The target was a bacterial RNA polymerase sigma factor of the sigma-70 family. Its binding site was mostly helical, with nonpolar and aromatic side chains set among arginines and acidic residues. The starting minibinder, 86 residues long, faced it with its third and fourth helices. All structures and outcomes here came from prediction rather than measurement, and real binding may differ.

Target sequence: MEPDEVIEKYADMVYRLAIVECKNRVDADDIFQEVFIRLVKHLHKLKTEEHIKAWLIRVTLNCAKKHFTSYWSKNVTSIEDENQIEGSQTDKYEIEKEDSQVYKAVRDLPPKYKEIVHLFYFEELSILEISKLLKKKESTVKSQLFRARELLRKKLEGEF

Starting binder sequence: MSEKEKLRIKIIKELKKIIASGKSLKELFEDVEKLAEISPPSLRRQFYIIIWLMEQALEQDLSPEEMEKEAELFKKFLRIVLNELQ

Predicted complex (target, then binder):
Amino acid sequence: MEPDEVIEKYADMVYRLAIVECKNRVDADDIFQEVFIRLVKHLHKLKTEEHIKAWLIRVTLNCAKKHFTSYWSKNVTSIEDENQIEGSQTDKYEIEKEDSQVYKAVRDLPPKYKEIVHLFYFEELSILEISKLLKKKESTVKSQLFRARELLRKKLEGEF
Amino acid sequence: MSEKEKLRIKIIKELKKIIASGKSLKELFEDVEKLAEISPPSLRRQFYIIIWLMEQALEQDLSPEEMEKEAELFKKFLRIVLNELQ
Repeated sequence: MEPDEVIEKYADMVYRLAIVECKNRVDADDIFQEVFIRLVKHLHKLKTEEHIKAWLIRVTLNCAKKHFTSYWSKNVTSIEDENQIEGSQTDKYEIEKEDSQVYKAVRDLPPKYKEIVHLFYFEELSILEISKLLKKKESTVKSQLFRARELLRKKLEGEF
Repeated sequence: MSEKEKLRIKIIKELKKIIASGKSLKELFEDVEKLAEISPPSLRRQFYIIIWLMEQALEQDLSPEEMEKEAELFKKFLRIVLNELQ
């Protein structure tokens, strides 16, 4: 599979996941670019499309965790500048940031529940695939989805 | 009128009909699933999330009164989407 084909097919997925993990468009753009730079260098080692998708998700999650930790430890005073983000990559791949109250409620979940809901409903991974990706028991993934459901019900019920 | 705007108007009309109905929760899910299939991807996903939030009620041994409350809550979530479309 050619790099351009992978980028075209999975760019939206990578960007959605970066936004979910970071809540900051500047960071999401940086993560998006880093992920696909790494893909171009690593693609020749990926044998199947399933391997490419799983690799992209894993690398995106790892980049987001490292980037968030580094950002907060270095540069707390820049928060206001981030609110006025000029995101050319963000504009191109903005699909899950609409002013939907349903999507806002998902984005406002605690990080571990948001991650699992995103993987399950937005990236359409099975419980088994999520279990392997996050190195959690299937029962743990199921219980976290159940808890996420209850949090979302309560939040949307309070919205009117 | 554009095809996109015609679709939006159709979705609004169908959603209003579903919310106004006295149907069971299971029947409401079926109607929303049909509506989701003709909806743009972002809206379709919102409908499926709302169904997911409520679907466990069908597996519980709920009283008729409890089931009616679940159906009304489902309609409340649908009104959130309807208000945003209008």

Each design was made from the best so far, the incumbent, and compared with it. Mutations were always in the binder.

The first design changed Pro41 to Lys, with no appreciable change in predicted binding. The proline, in the third helix, had no lasting target contact, and the lysine only grazed the target's Glu94. The starting design remained the incumbent.

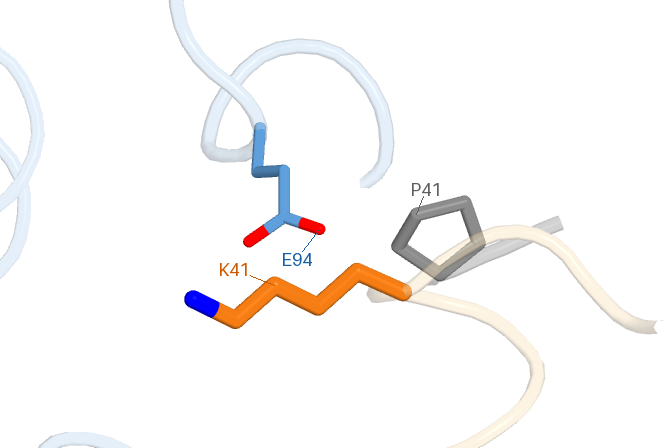
Pro41 to Lys near the target's Glu94, with the old side chain gray, the new one orange and target residues blue. The close-ups each come from a single predicted structure, whose polar contacts are dashed; the text goes by what most predictions agree on, which may be fewer bonds.

Lys76 to Glu, in the fourth helix, was predicted to weaken binding greatly. The lysine had hydrogen-bonded to the backbone of the target's Glu157 and Phe160; glutamate kept only the contact with Phe160. A carboxylate cannot donate such bonds, and its charge probably suited this acidic stretch poorly. The mutation was dropped.

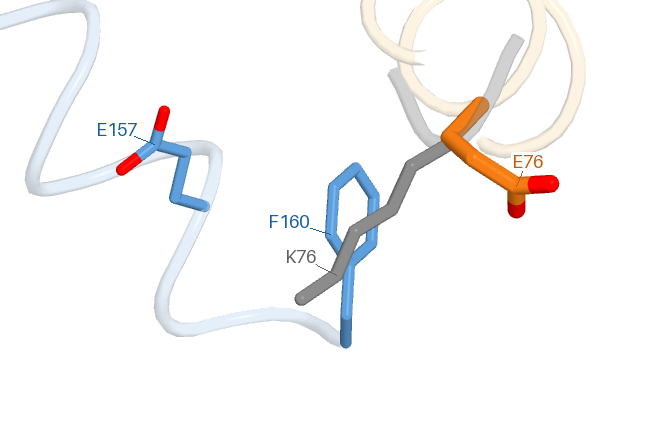
Lys76 to Glu beside the target's Glu157 and Phe160.

A design combining Ile50 to Val, Trp52 to Val and Lys76 to Tyr was expected to be a much weaker binder and was discarded. Ile50 had touched the target's Val102, while Trp52 had hydrogen-bonded to Tyr121 and rested against Leu145, Ala148, Arg149 and Leu152. Valine offered neither that reach nor a polar side chain, but the complex could not be modelled reliably, and no single mutation could be blamed.

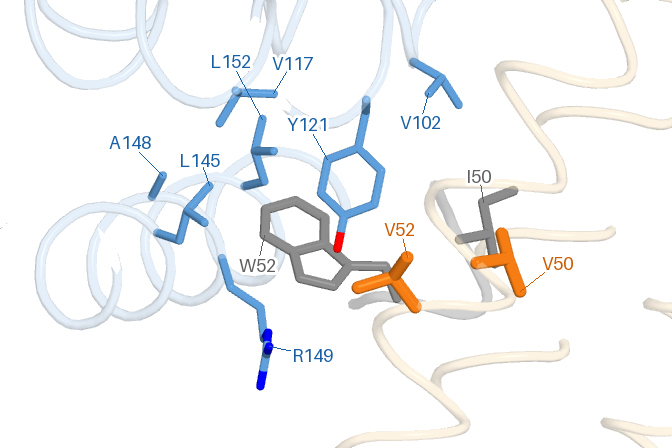
Trp52 to Val and Ile50 to Val, overlaid on the incumbent's pose, near the target's Val102, Tyr121 and Arg149.

Glu55 to Asp, Phe77 to Asn and Glu84 to Phe together were predicted to weaken binding sharply, leaving the binder's placement uncertain. Glu55 had been peripheral, but Phe77 had lain against the target's Arg153, Leu156 and Glu157, and Glu84 had hydrogen-bonded to the backbone of Gln101. Reversing the polarity of those two positions may have mismatched both.

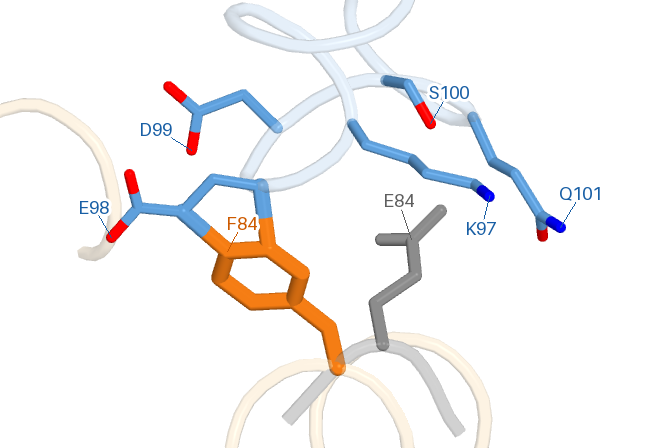
Glu84 to Phe beside the target's Asp99, Ser100 and Gln101.

Next came Arg45 to Ser, Gln46 to Asp and Leu73 to Glu, expected to give a far weaker binder. No dependable complex emerged. Arg45 had formed a salt bridge with the target's Glu96, Gln46 had hydrogen-bonded to Ser100, and Leu73 had leaned on Glu157. The added negative charge may have been repelled by these acidic surroundings.

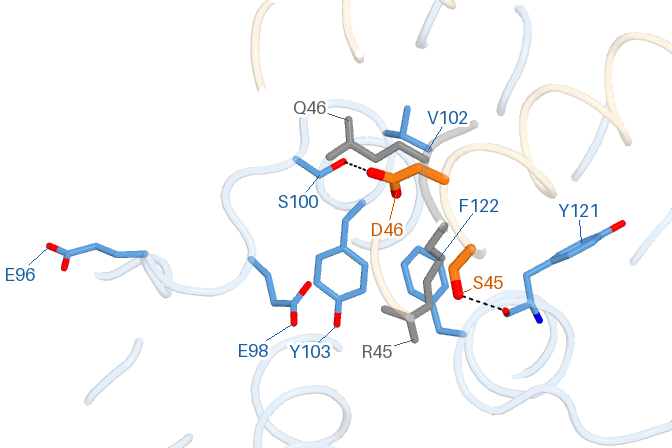
Gln46 to Asp and Arg45 to Ser near the target's Glu96, Ser100 and Tyr103.

Gln46 to Trp, on its own, was predicted to weaken binding severely. Tryptophan still hydrogen-bonded to the target's Ser100 but lost glutamine's contacts with Val102 and Tyr103, and the binder's Ser42 lost its hydrogen bonds to Tyr103. The bulky ring seemed to disturb the local fit, and glutamine stayed.

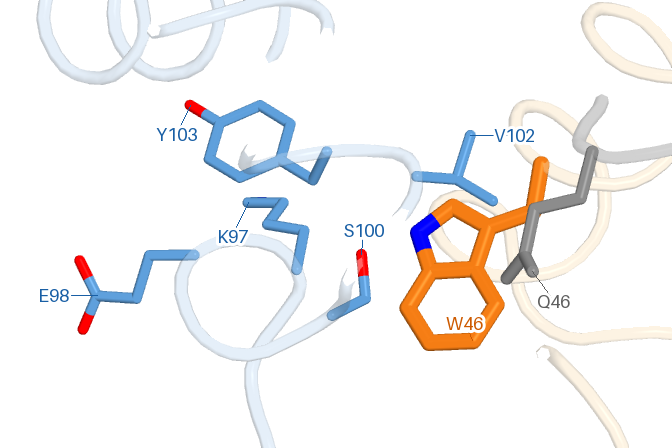
Gln46 to Trp beside the target's Ser100, Val102 and Tyr103.

With Leu53 to His, Gln56 to Met and Lys76 to His, the design was expected to be a much weaker binder. Leu53 had nestled against the target's Arg149 and Leu152, and Gln56 had hydrogen-bonded to Arg149. Histidine is more polar than leucine, and methionine bonds poorly to arginine, though without a trustworthy model of the complex these remained conjectures.

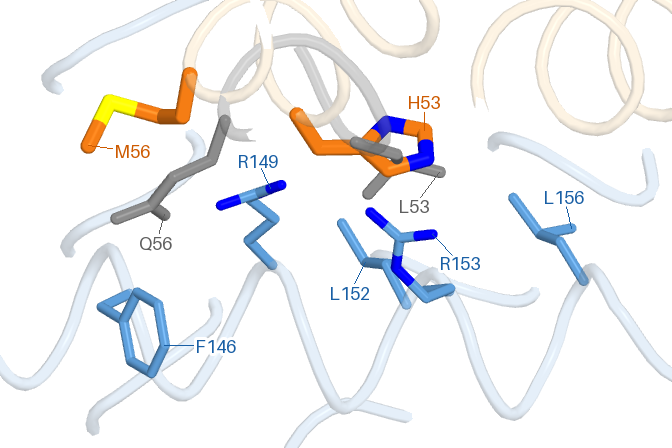
Leu53 to His and Gln56 to Met near the target's Phe146, Arg149 and Leu152.

Ile49 to Asn, Leu53 to Ala and Leu73 to Val were jointly predicted to weaken binding greatly. Ile49 had met the target's Val102 and Phe122. All three mutations removed nonpolar surface from the interface, which might explain why the binder found no well-defined position.

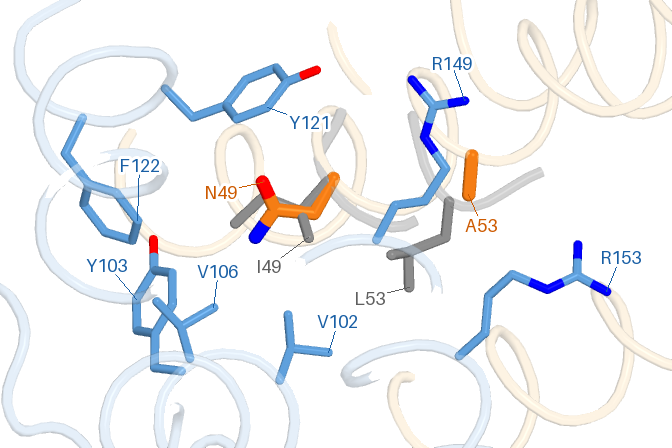
Ile49 to Asn and Leu53 to Ala, overlaid on the incumbent's pose, near the target's Val102, Phe122 and Arg149.

Another design carried Glu55 to Asp, Leu73 to Tyr and Lys76 to Met, and was expected to be a far weaker binder, its docking unresolved. Methionine lacked the amine that had bonded to the target's backbone, and tyrosine may have crowded the target's Glu157.

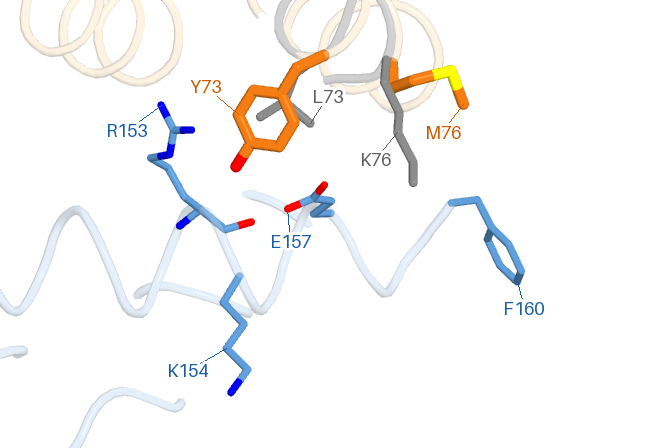
Lys76 to Met and Leu73 to Tyr, overlaid on the incumbent's pose, beside the target's Glu157 and Phe160.

Leu73 to Gly alone was predicted to weaken binding drastically, and the complex again became uncertain. Leucine's only steady target partner had been Glu157, a modest contact for so large an effect. Glycine also destabilizes helices, so the binder's own structure may have suffered.

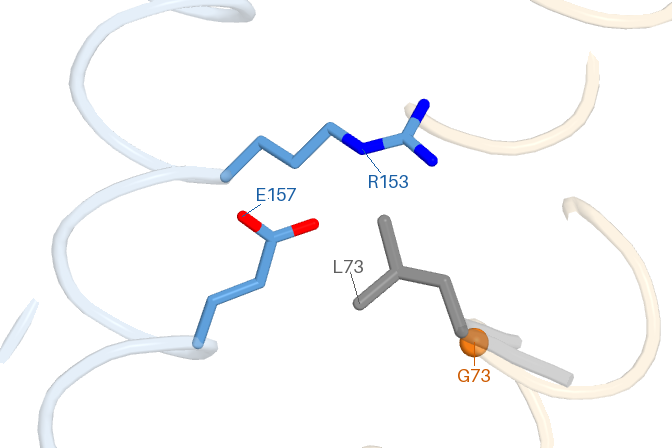
Leu73 to Gly opposite the target's Arg153 and Glu157.

The combination of Arg45 to Lys, Ile80 to Val and Glu84 to Ser was expected to be a much weaker binder, with no credible placement. Lysine kept the positive charge, but valine shortened a side chain that had reached the target's Gln101 and Leu156, and serine shortened one beside Ser100 and Gln101. Their separate effects were unknown.

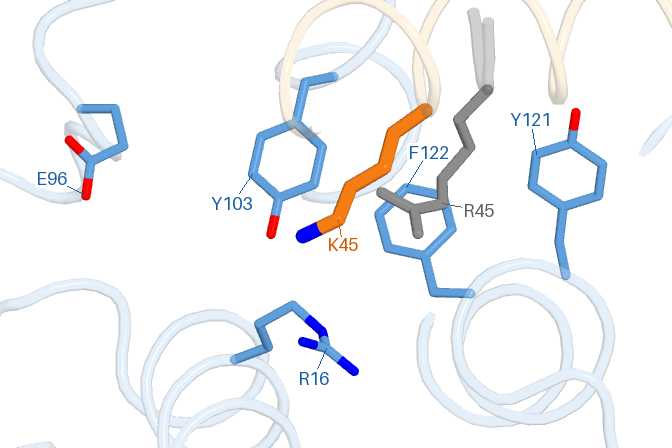
Arg45 to Lys near the target's Glu96, Tyr103 and Phe122.

Arg45 to Met, Gln46 to Phe and Leu73 to Glu were predicted to weaken binding heavily. The model could not settle on a complex, but two features echoed earlier losses: an aromatic ring at position 46 and an acid facing the target's Glu157.

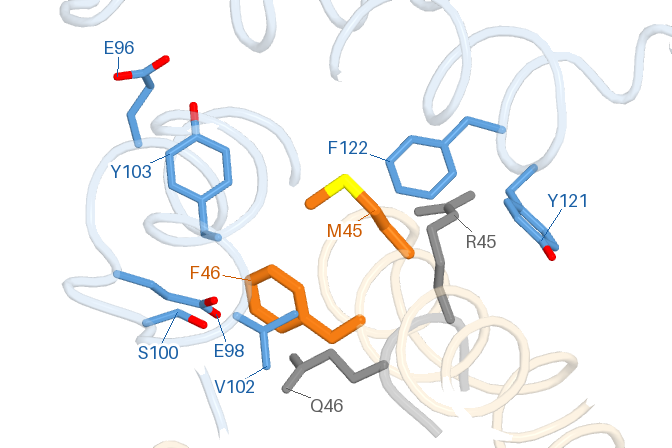
Gln46 to Phe and Arg45 to Met near the target's Ser100, Val102 and Tyr103.

A design with Ile50 to Gln, Lys76 to Gly and Val81 to Met was expected to be a far weaker binder and could not be placed with confidence. Ile50 and, marginally, Val81 had touched the target's Val102. Glycine removed the lysine's hydrogen-bonding group and may also have loosened the fourth helix.

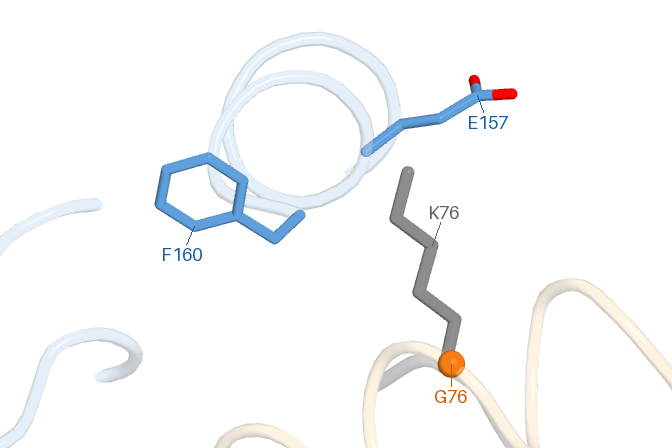
Lys76 to Gly, overlaid on the incumbent's pose, beside the target's Glu157 and Phe160.

Arg45 to Trp, Ile49 to Asn and Gln56 to Leu were together predicted to weaken binding greatly, again without a reliable complex. Asparagine was plausibly too polar for the target's Val102 and Phe122, and leucine could not hydrogen-bond to Arg149. The starting design was still the incumbent.

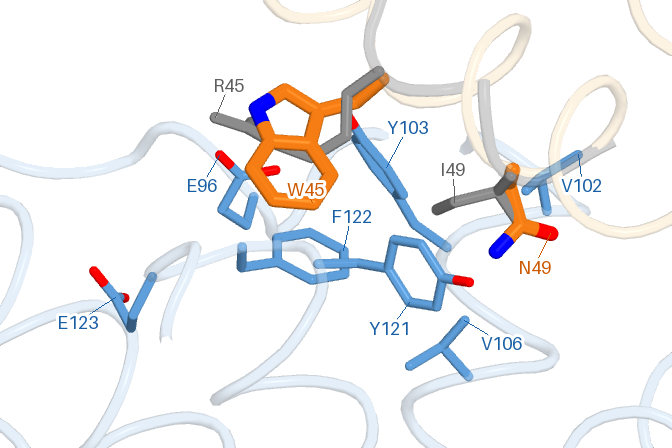
Arg45 to Trp and Ile49 to Asn, overlaid on the incumbent's pose, near the target's Val102, Tyr103 and Phe122.

Trp52 to Asp was predicted to strengthen binding. Aspartate gave up the ring's contacts with the target's Leu145, Ala148 and Leu152, but still hydrogen-bonded to Tyr121 and formed a salt bridge with Arg149. Charge pairing apparently outweighed the lost nonpolar surface; the valine tried earlier could have supplied neither polar interaction. This design became the incumbent.

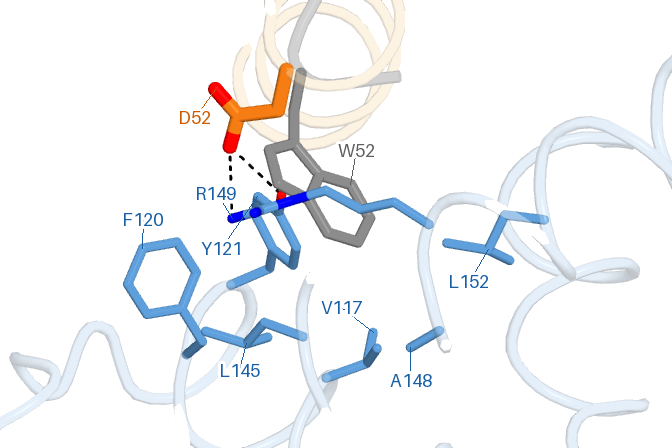
Trp52 to Asp beside the target's Tyr121, Arg149 and Leu152.

Adding Ser42 to Met, Arg45 to Gly and Ile80 to Leu gave a design expected to be a stronger binder still. Methionine traded serine's hydrogen bonds to the target's Tyr103 for packing against Arg16, Tyr103 and Phe122. Glycine gave up arginine's hold on Tyr103 and only brushed Tyr121 and Phe122, while leucine kept Gln101 and Phe160 and added Glu159. Nearby, the binder's Arg44 gained a salt bridge with the target's Glu124. Credit could not be divided, but Arg45 was evidently dispensable in this setting. All three mutations entered the incumbent.

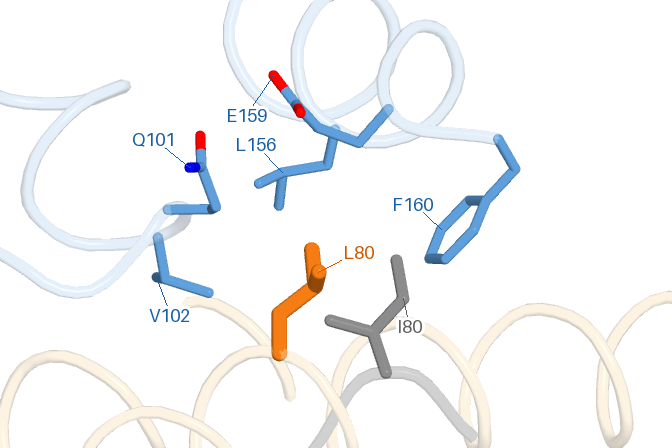
Ile80 to Leu among the target's Gln101, Glu159 and Phe160.

Tyr48 to Gly left predicted binding essentially unchanged. The tyrosine had rested on the target's Tyr121 and Glu124, whereas glycine scarcely reached Tyr121, suggesting that the ring contributed little overall. The incumbent was retained.

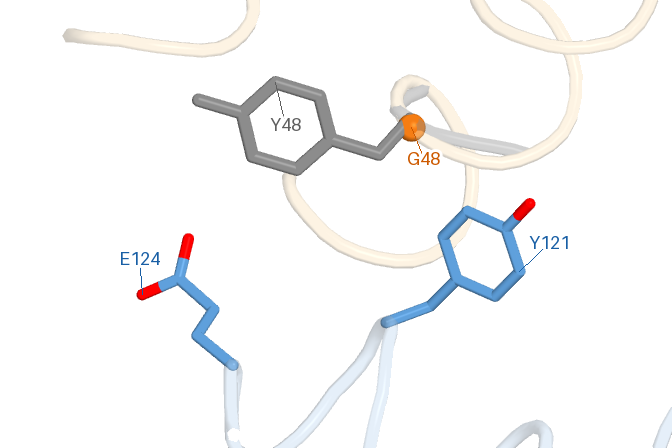
Tyr48 to Gly beside the target's Tyr121 and Glu124.

Ser24 to Pro was expected to give an about equally strong binder. Neither residue at this loop position made steady contact with the target, and small shifts elsewhere in the interface brought no net benefit. The mutation was not kept.

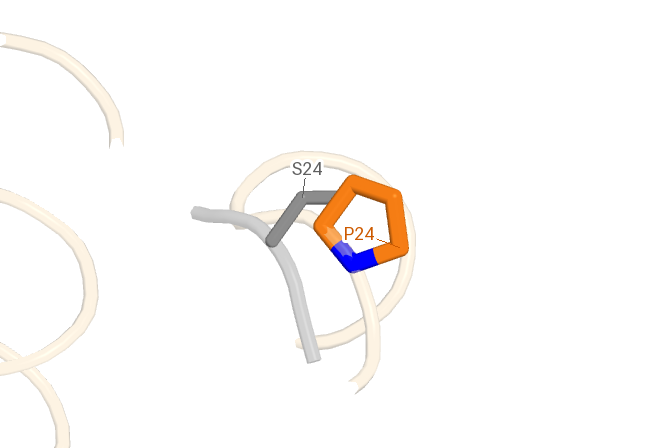
Ser24 to Pro, with no target residue close enough to be drawn.

The best design therefore carried Ser42 to Met, Arg45 to Gly, Trp52 to Asp and Ile80 to Leu. It was expected to be a much stronger binder than the starting design, and its interface was modelled with confidence.

Final binder sequence: MSEKEKLRIKIIKELKKIIASGKSLKELFEDVEKLAEISPPMLRGQFYIIIDLMEQALEQDLSPEEMEKEAELFKKFLRLVLNELQ

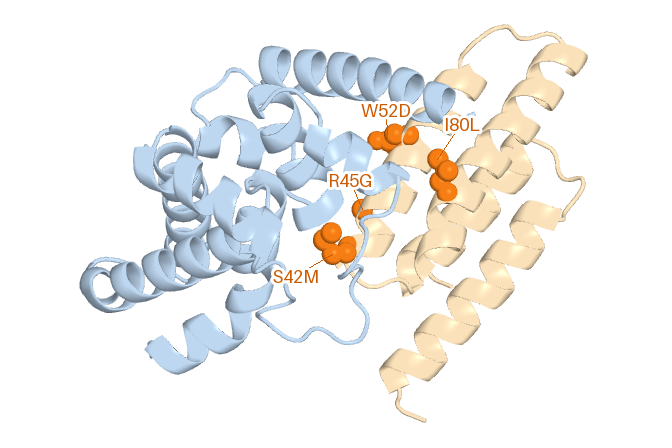
The final complex, with the target pale blue, the binder pale orange and side chains that differ from the start as orange spheres.

The predictions favored nonpolar packing combined with well-placed charges. On the third helix, the clearest preference was aspartate at 52, pairing with the target's Arg149 and Tyr121. Glutamine at 46 fitted against Ser100 and Val102, and nonpolar side chains at 42, 49 and 53 covered the surface from Tyr103 and Phe122 to Arg149, although these three were never varied alone. On the fourth helix, the favored design had leucine at 73 and lysine at 76, with Phe77 and Leu80 against the target's segment from Leu156 to Phe160. The binder's Arg44 and Glu70 paired with the target's Glu124 and Arg153. Positions 24, 41 and 48 tolerated the mutations tried. The predictions argued against tryptophan at 46, glycine at 73 and glutamate at 76 and, less directly, against making positions 49, 53 or 77 polar.